The target was the BLUF domain-containing protein from Rhodocyclales.

Target sequence: MSFLQIVYASQASESLTETDVLEILRNSQLRNNQAKISGLLLFKDRQFVQFIEGPADEVQALYARIAQDPRHHTLRVLSETTGDRLLMPTWAMAYTSPVLEPAKGDAFVLGFRQAQGICEMLPEHIARFFLEYLKEKDDPA

Starting binder, a nanobody (VHH), numbered sequentially along the chain: QVQLVESGGGLVQAGGSLRLSCAASGSIFSTSIIGWYRQAPGKQRELVAAIFRTGSAYYADSVKGRFTLSRDNAKNTVYLQMNSLKPEDTAVYYCNVLGNDGYWGQGTQVTVSS

Modelled complex:
Amino acid sequence: MSFLQIVYASQASESLTETDVLEILRNSQLRNNQAKISGLLLFKDRQFVQFIEGPADEVQALYARIAQDPRHHTLRVLSETTGDRLLMPTWAMAYTSPVLEPAKGDAFVLGFRQAQGICEMLPEHIARFFLEYLKEKDDPA
Amino acid sequence: QVQLVESGGGLVQAGGSLRLSCAASGSIFSTSIIGWYRQAPGKQRELVAAIFRTGSAYYADSVKGRFTLSRDNAKNTVYLQMNSLKPEDTAVYYCNVLGNDGYWGQGTQVTVSS
Repeated sequence: MSFLQIVYASQASESLTETDVLEILRNSQLRNNQAKISGLLLFKDRQFVQFIEGPADEVQALYARIAQDPRHHTLRVLSETTGDRLLMPTWAMAYTSPVLEPAKGDAFVLGFRQAQGICEMLPEHIARFFLEYLKEKDDPA
Repeated sequence: QVQLVESGGGLVQAGGSLRLSCAASGSIFSTSIIGWYRQAPGKQRELVAAIFRTGSAYYADSVKGRFTLSRDNAKNTVYLQMNSLKPEDTAVYYCNVLGNDGYWGQGTQVTVSS
């Protein structure tokens, strides 16, 4: 079985709050799990970086929906690959952000150290787009 | 901002075919998921199809089986082949990078007569 894997970045609209993001993610967990969609959403400095993976038709439909969402704009695809297994199958969509404490309320919310640990187990062509953002200061190449 | 140029629209009878072209810069073509949208008078613009960098495509239910996307890497162009056209397909068609709401070209008019 082949899975589609996409990393994209986008800019949050001016009106979007992090509470809005958490509500969207909370409401999507069951649907994503049933569709075998998994991944990670990072929010930092009003920018999103998201990894999504799953069956190709499910990921294509999800990305088409994401691309039409007015709560963000200026989407850029950073990576598009295929794989023979899901890389984050236990995470219907994990979320990390520097302004949130990971212990509050939702199991899908990760602290930066937990997110770093997951990303270090991902292939480099996916992980690199997250690891730079998960550092507290600039990381020279 | 990034520029994409639509062409190939026209008047066609129901059941007919048209092929639309979306010419892109090389950098946009190689790094983007490009979609075709349409907007009928008085309606909101809707995504009808998108081609992923792998060459596979998403199609809205209303056009699945009738529309086919393809890409020509040598010409940095995406083509939308529209077959079995219906009057309901009448609209201005736009191509754009998925998620880029900051620019829309003039589009290309497709009119399907009954």

Everything said here about structure or binding was computed by a model; none of it was measured at the bench.

The first mutation was I33->M, in CDR1 of the binder. In the event of I33->M, affinity for the target would probably decrease, and by a wide margin. In the reference, which at this point was the starting binder, I33 rested against Y63 and V77 of the target, a nonpolar contact. The model could not place the mutant on the target with any confidence, so no new contacts could be read for M33. Methionine is also nonpolar, so loss of greasy character cannot be the explanation. A plausible inference is that the longer, more flexible side chain fitted this spot less well than compact isoleucine. The reference was unchanged.

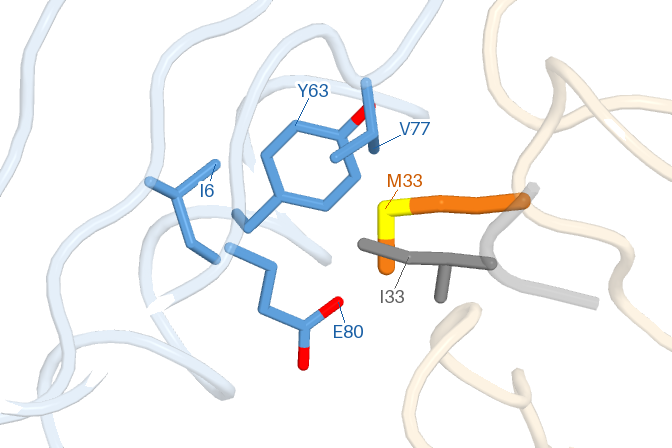
Close-up of I33->M, with the old side chain in gray, the new one in orange and target residues I6, Y63, V77 and E80 in blue. Dashes in these pictures mark polar contacts in a single prediction; the text counts only contacts that most of the models share.

Next came a double mutant in CDR2, F52->H + T54->K. Should F52->H + T54->K be adopted, the target was predicted to be held far more weakly. In the reference, F52 lay against I6, Q60, Y63 and E80 of the target, while T54 touched E80 and made a hydrogen bond to it through the binder's backbone. No trustworthy placement came back for the mutant, so the fate of these contacts was unknown. Histidine is smaller and more polar than phenylalanine, which may have suited the nonpolar part of this patch poorly. With two mutations made together, however, the loss could not be assigned to either. The starting binder remained the reference.

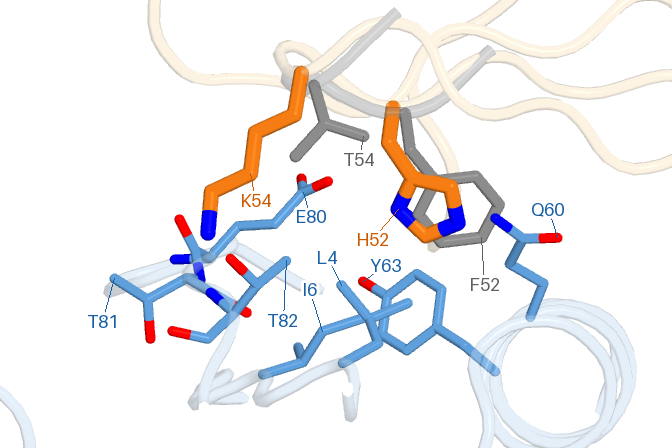
Close-up of F52->H + T54->K, laid onto the earlier design's pose, with target residues L4, I6, Q60, Y63, E80, T81 and T82.

The following mutant paired S56->R in CDR2 with G102->N in CDR3. Affinity annotation (S56->R + G102->N), as predicted: improvement over the reference. S56 had made one hydrogen bond to the target's Q60. In the mutant, R56 kept a hydrogen bond to Q60, lay against the target's A56 and formed a salt bridge with D57 of the target. The binder's own A57 also gained a backbone hydrogen bond to Q60. At the other site, G102 had no steady contact with the target, and N102 made only a light one with T74. The longer, positively charged arginine could reach more of the target, including an acidic residue, and that may have helped; still, the pair was tested together and the credit stayed shared. This mutant became the new reference.

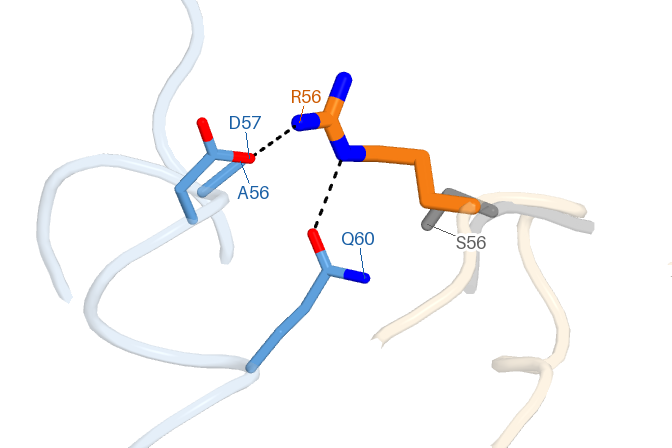
Close-up of S56->R, with target residues A56, D57 and Q60.

F52->H was then tried alone, on the new reference. The binder bearing F52->H was predicted to stick to the target far worse than the reference. F52 still sat against I6, Q60, Y63 and E80 of the target before the change, and afterwards the model offered no reliable placement. This mutant showed that histidine at 52 was enough, by itself, for a large predicted loss. The likely reason was the one suggested earlier: a smaller, more polar ring in place of a fully nonpolar one. It did not show whether T54->K had done harm of its own. The reference stayed as it was.

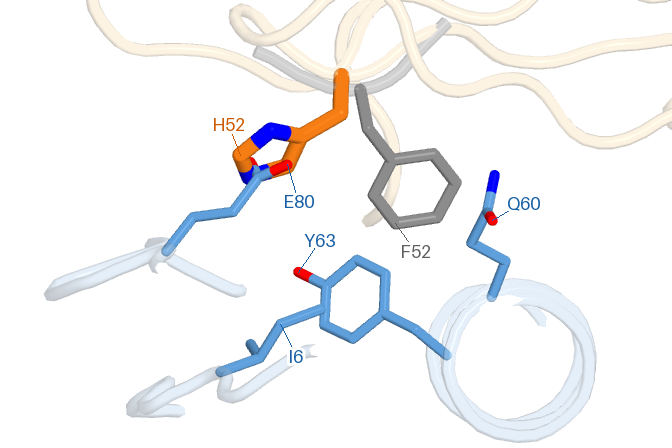
Close-up of F52->H, laid onto the earlier design's pose, with target residues I6, Q60, Y63 and E80.

Attention moved to CDR3 with G99->K. In the event of G99->K, affinity for the target would probably decrease, again by a large amount. Glycine has no side chain, and G99 made light contact with A67, H73, T74 and L75 of the target. The model gave no confident arrangement for K99. Lysine brings a long, charged side chain to a place where there had been almost nothing, so crowding was a reasonable inference. The mutation was not carried forward.

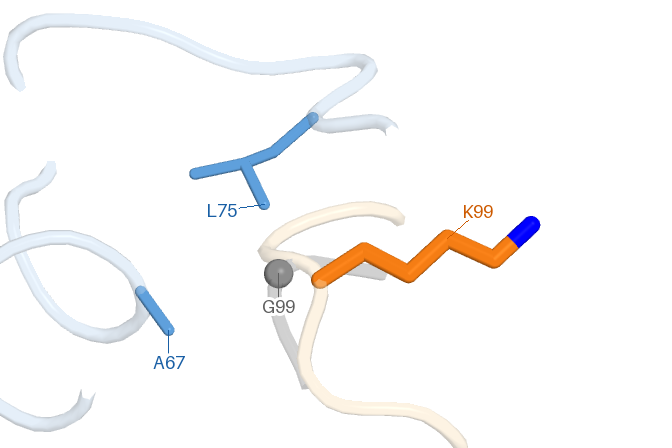
Close-up of G99->K, with target residues A67 and L75.

Another double mutant joined CDR2 and CDR3: F52->L + L98->G. Should F52->L + L98->G be adopted, the target was predicted to be held much more weakly. In the reference, F52 covered I6, Q60, Y63 and E80, and L98 sat against Y63 and A67, all on the target. The mutant had no dependable placement. Both mutations removed nonpolar bulk, and L98->G removed a whole side chain, so a loss of buried greasy surface was the likely theme. Which of the two mattered more could not be told from this mutant. The reference held.

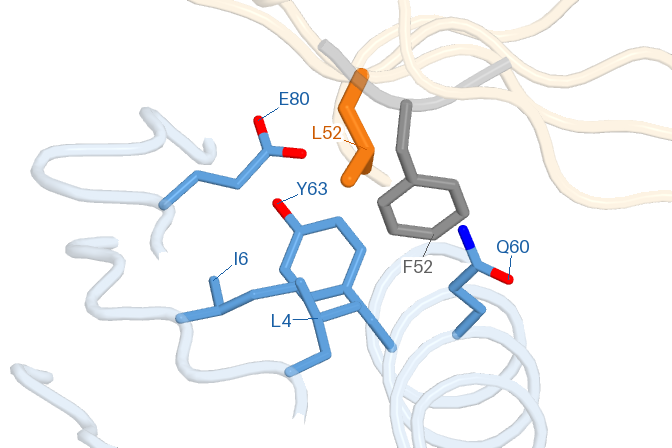
Close-up of F52->L, with target residues L4, I6, Q60, Y63 and E80.

R53->V, in CDR2, came next. Affinity annotation (R53->V), as predicted: steep decline from the reference. R53 had rested against E80 of the target and made a backbone hydrogen bond to it. For V53, the model could not settle on a placement, so it was unclear whether that bond survived. Valine is much shorter than arginine as well as uncharged, and it may have been too small to cover the same ground. The reference kept its arginine at 53.

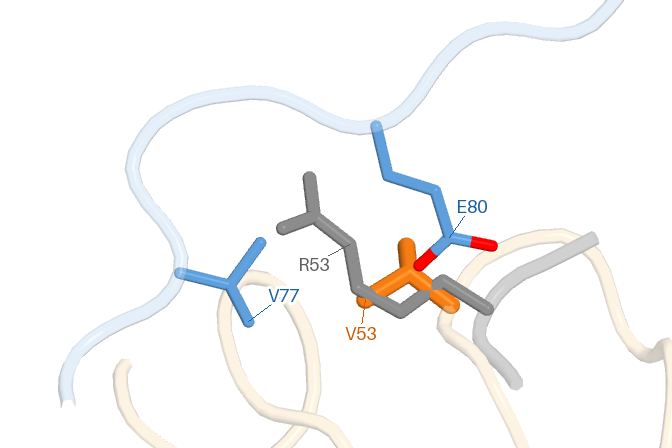
Close-up of R53->V, with target residues V77 and E80.

F52->V returned to a familiar position. The binder bearing F52->V was predicted to stick to the target far worse than the reference. The side chain lost was the one lying across I6, Q60, Y63 and E80 of the target, and no confident placement replaced it. Valine is nonpolar, so this mutant suggested that greasiness alone was not sufficient at 52; size, and perhaps the aromatic ring, seemed to count too. The mutation was dropped.

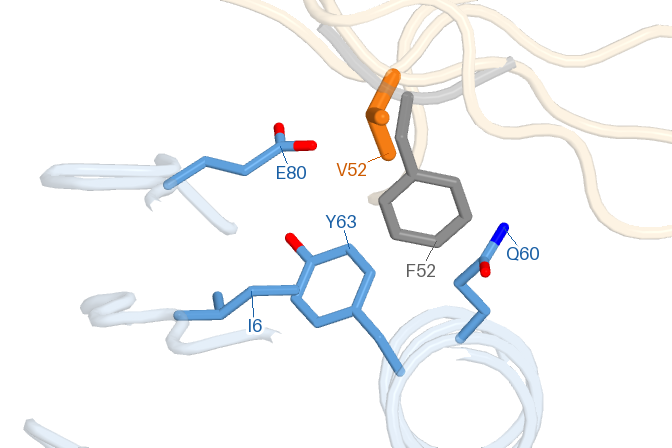
Close-up of F52->V, laid onto the earlier design's pose, with target residues I6, Q60, Y63 and E80.

The next mutation, R56->L, revisited one of the changes already carried in the reference. In the event of R56->L, affinity for the target would probably stay put. R56 had lain against A56, bonded to Q60 and paired with the acidic D57 of the target. L56 gave up the salt bridge and the hydrogen bond, keeping only slight contact with A56, Q60 and T82. One might have expected a penalty, yet none was predicted. The inference is that the charge pairing contributed little overall, or that leucine's nonpolar surface made up for it. With no predicted gain, R56 stayed in the reference.

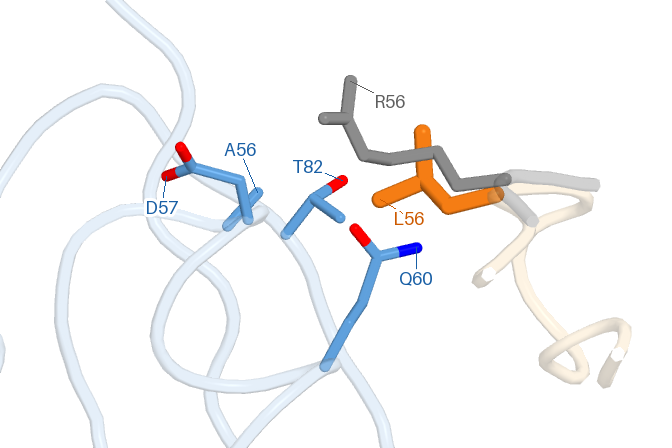
Close-up of R56->L, with target residues A56, D57, Q60 and T82.

T54->R tested a charged side chain in CDR2, this time alone. Should T54->R be adopted, the target was predicted to be held far more weakly. T54 touched E80 of the target and hydrogen-bonded to it, in part through the binder's backbone. The model found no confident placement for R54. On charge alone, arginine facing a glutamate should have looked attractive, so charge did not explain the result. Size was the better guess: arginine is far larger than threonine and may not have fitted. The reference did not change.

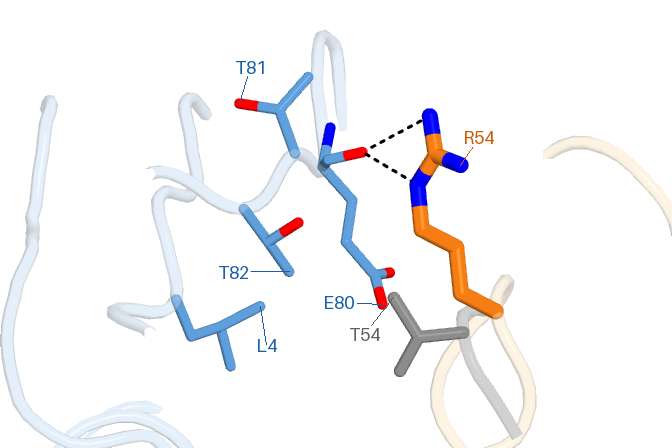
Close-up of T54->R, with target residues L4, E80, T81 and T82.

F29->I changed a CDR1 residue that had no steady contact with the target. Affinity annotation (F29->I), as predicted: improvement over the reference. I29 did not touch the target steadily either. Elsewhere, the binder's N102 gained a hydrogen bond to T74, while L47, a framework residue, lost its contact with A64. These small shifts did not clearly account for the gain; an indirect effect through the binder's own packing was possible, but the contacts could not confirm it. The mutant became the reference.

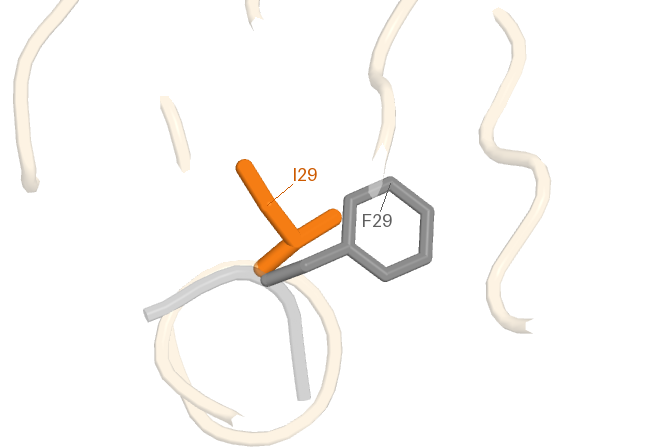
Close-up of F29->I, where no target residue lies close enough to be drawn.

G99->R put a second kind of long, positive side chain into CDR3. The binder bearing G99->R was predicted to stick to the target far worse than the reference. G99 was now joined to T74 and L75 of the target by backbone-to-backbone hydrogen bonding. No reliable placement was found for R99, so whether that bonding persisted was unknown. As with lysine, the added bulk was the simplest inferred cause. Glycine was retained.

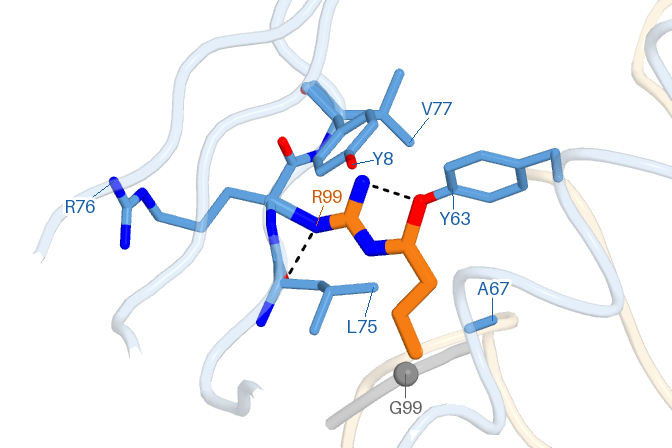
Close-up of G99->R, with target residues Y8, Y63, A67, L75, R76 and V77.

R53->I replaced the same arginine that valine had replaced before, but on a newer reference that also carried I29. In the event of R53->I, affinity for the target would probably increase. R53 had contacted E80 alone. I53 kept the backbone hydrogen bond to E80, still rested against that residue, and added contact with V77 of the target. Elsewhere in the binder, N100 gained contact with T74, while N102 lost its hydrogen bond to the same residue. Nonpolar isoleucine is a natural match for V77, which may explain the gain. Valine is nonpolar too, but smaller, so size may have separated the two; the differing references made that comparison less than clean. This mutant was carried forward as the reference.

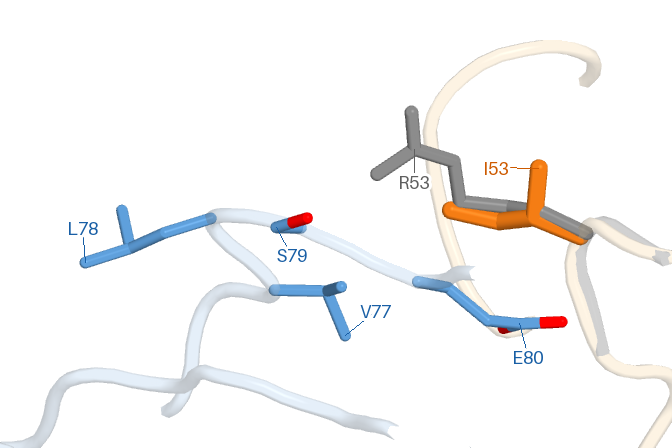
Close-up of R53->I, with target residues V77, L78, S79 and E80.

G99->P tried a rigid residue in CDR3. Should G99->P be adopted, the target was predicted to be held much more weakly. G99 still shared backbone hydrogen bonds with T74 and L75 of the target, and the model gave no confident placement once proline took its seat. Proline is uncharged, so charge could not be the common fault at this position. It is, however, bulkier and stiffer than glycine, and either property could have disturbed so close a backbone contact. The reference stood.

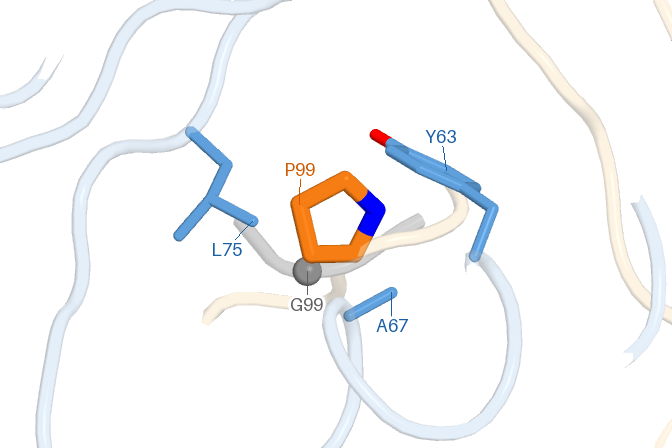
Close-up of G99->P, with target residues Y63, A67 and L75.

G99->Y placed a large aromatic side chain at the same point. Affinity annotation (G99->Y), as predicted: steep decline from the reference. The backbone bonding to T74 and L75 was again what stood to be lost, and again no trustworthy placement emerged. Tyrosine could in principle have found aromatic or nonpolar partners nearby, but its size probably worked against it, as seemed true of the other replacements. G99 was kept.

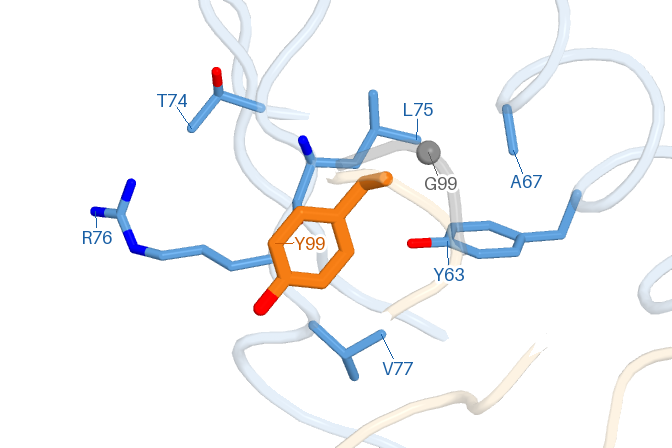
Close-up of G99->Y, laid onto the earlier design's pose, with target residues Y63, A67, T74, L75, R76 and V77.

The overall best was therefore the mutant carrying S56->R + G102->N + F29->I + R53->I. It was predicted to bind far better than the starting binder, though confidence in its modelled interface was only moderate.

Final binder sequence: QVQLVESGGGLVQAGGSLRLSCAASGSIISTSIIGWYRQAPGKQRELVAAIFITGRAYYADSVKGRFTLSRDNAKNTVYLQMNSLKPEDTAVYYCNVLGNDNYWGQGTQVTVSS

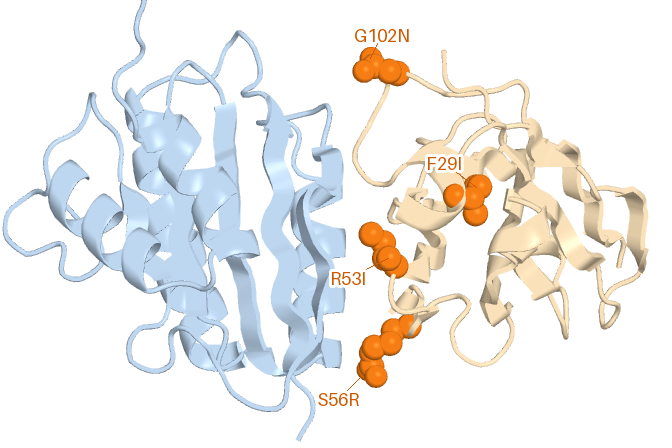
The whole final complex, with the target in pale blue, the binder in pale orange and the side chains that differ from the start as orange spheres.

Taken together, the predictions favored a binder that set a nonpolar surface against this target and kept its closest backbone contacts uncrowded. Position 52 needed a large, nonpolar aromatic side chain against I6, Q60, Y63 and E80: histidine and valine each failed alone, and leucine failed in company with L98->G. Position 33 favored isoleucine against Y63 and V77, and even methionine was poorly tolerated. L98 supplied nonpolar contact to Y63 and A67, and was best kept, although its removal was never tested alone.

Position 53 favored isoleucine, which reached V77 while holding its backbone bond to E80. Valine should not be assumed to be an equal substitute. Position 54 favored small, polar threonine beside E80; arginine there was predicted to be costly despite its opposite charge, and lysine was seen only alongside F52->H. Position 99 favored glycine, since lysine, arginine, proline and tyrosine all fared far worse.

Position 56 was more forgiving. Arginine and leucine were predicted to do equally well, so a salt bridge to D57 looked optional, and the earlier gain over serine was shared with G102->N. Isoleucine at 29 was favored too, for reasons the contacts left open. The things to avoid were polar or undersized replacements at 52, bulk at 99, and a long charged side chain at 54 chosen only because an acidic residue lay nearby.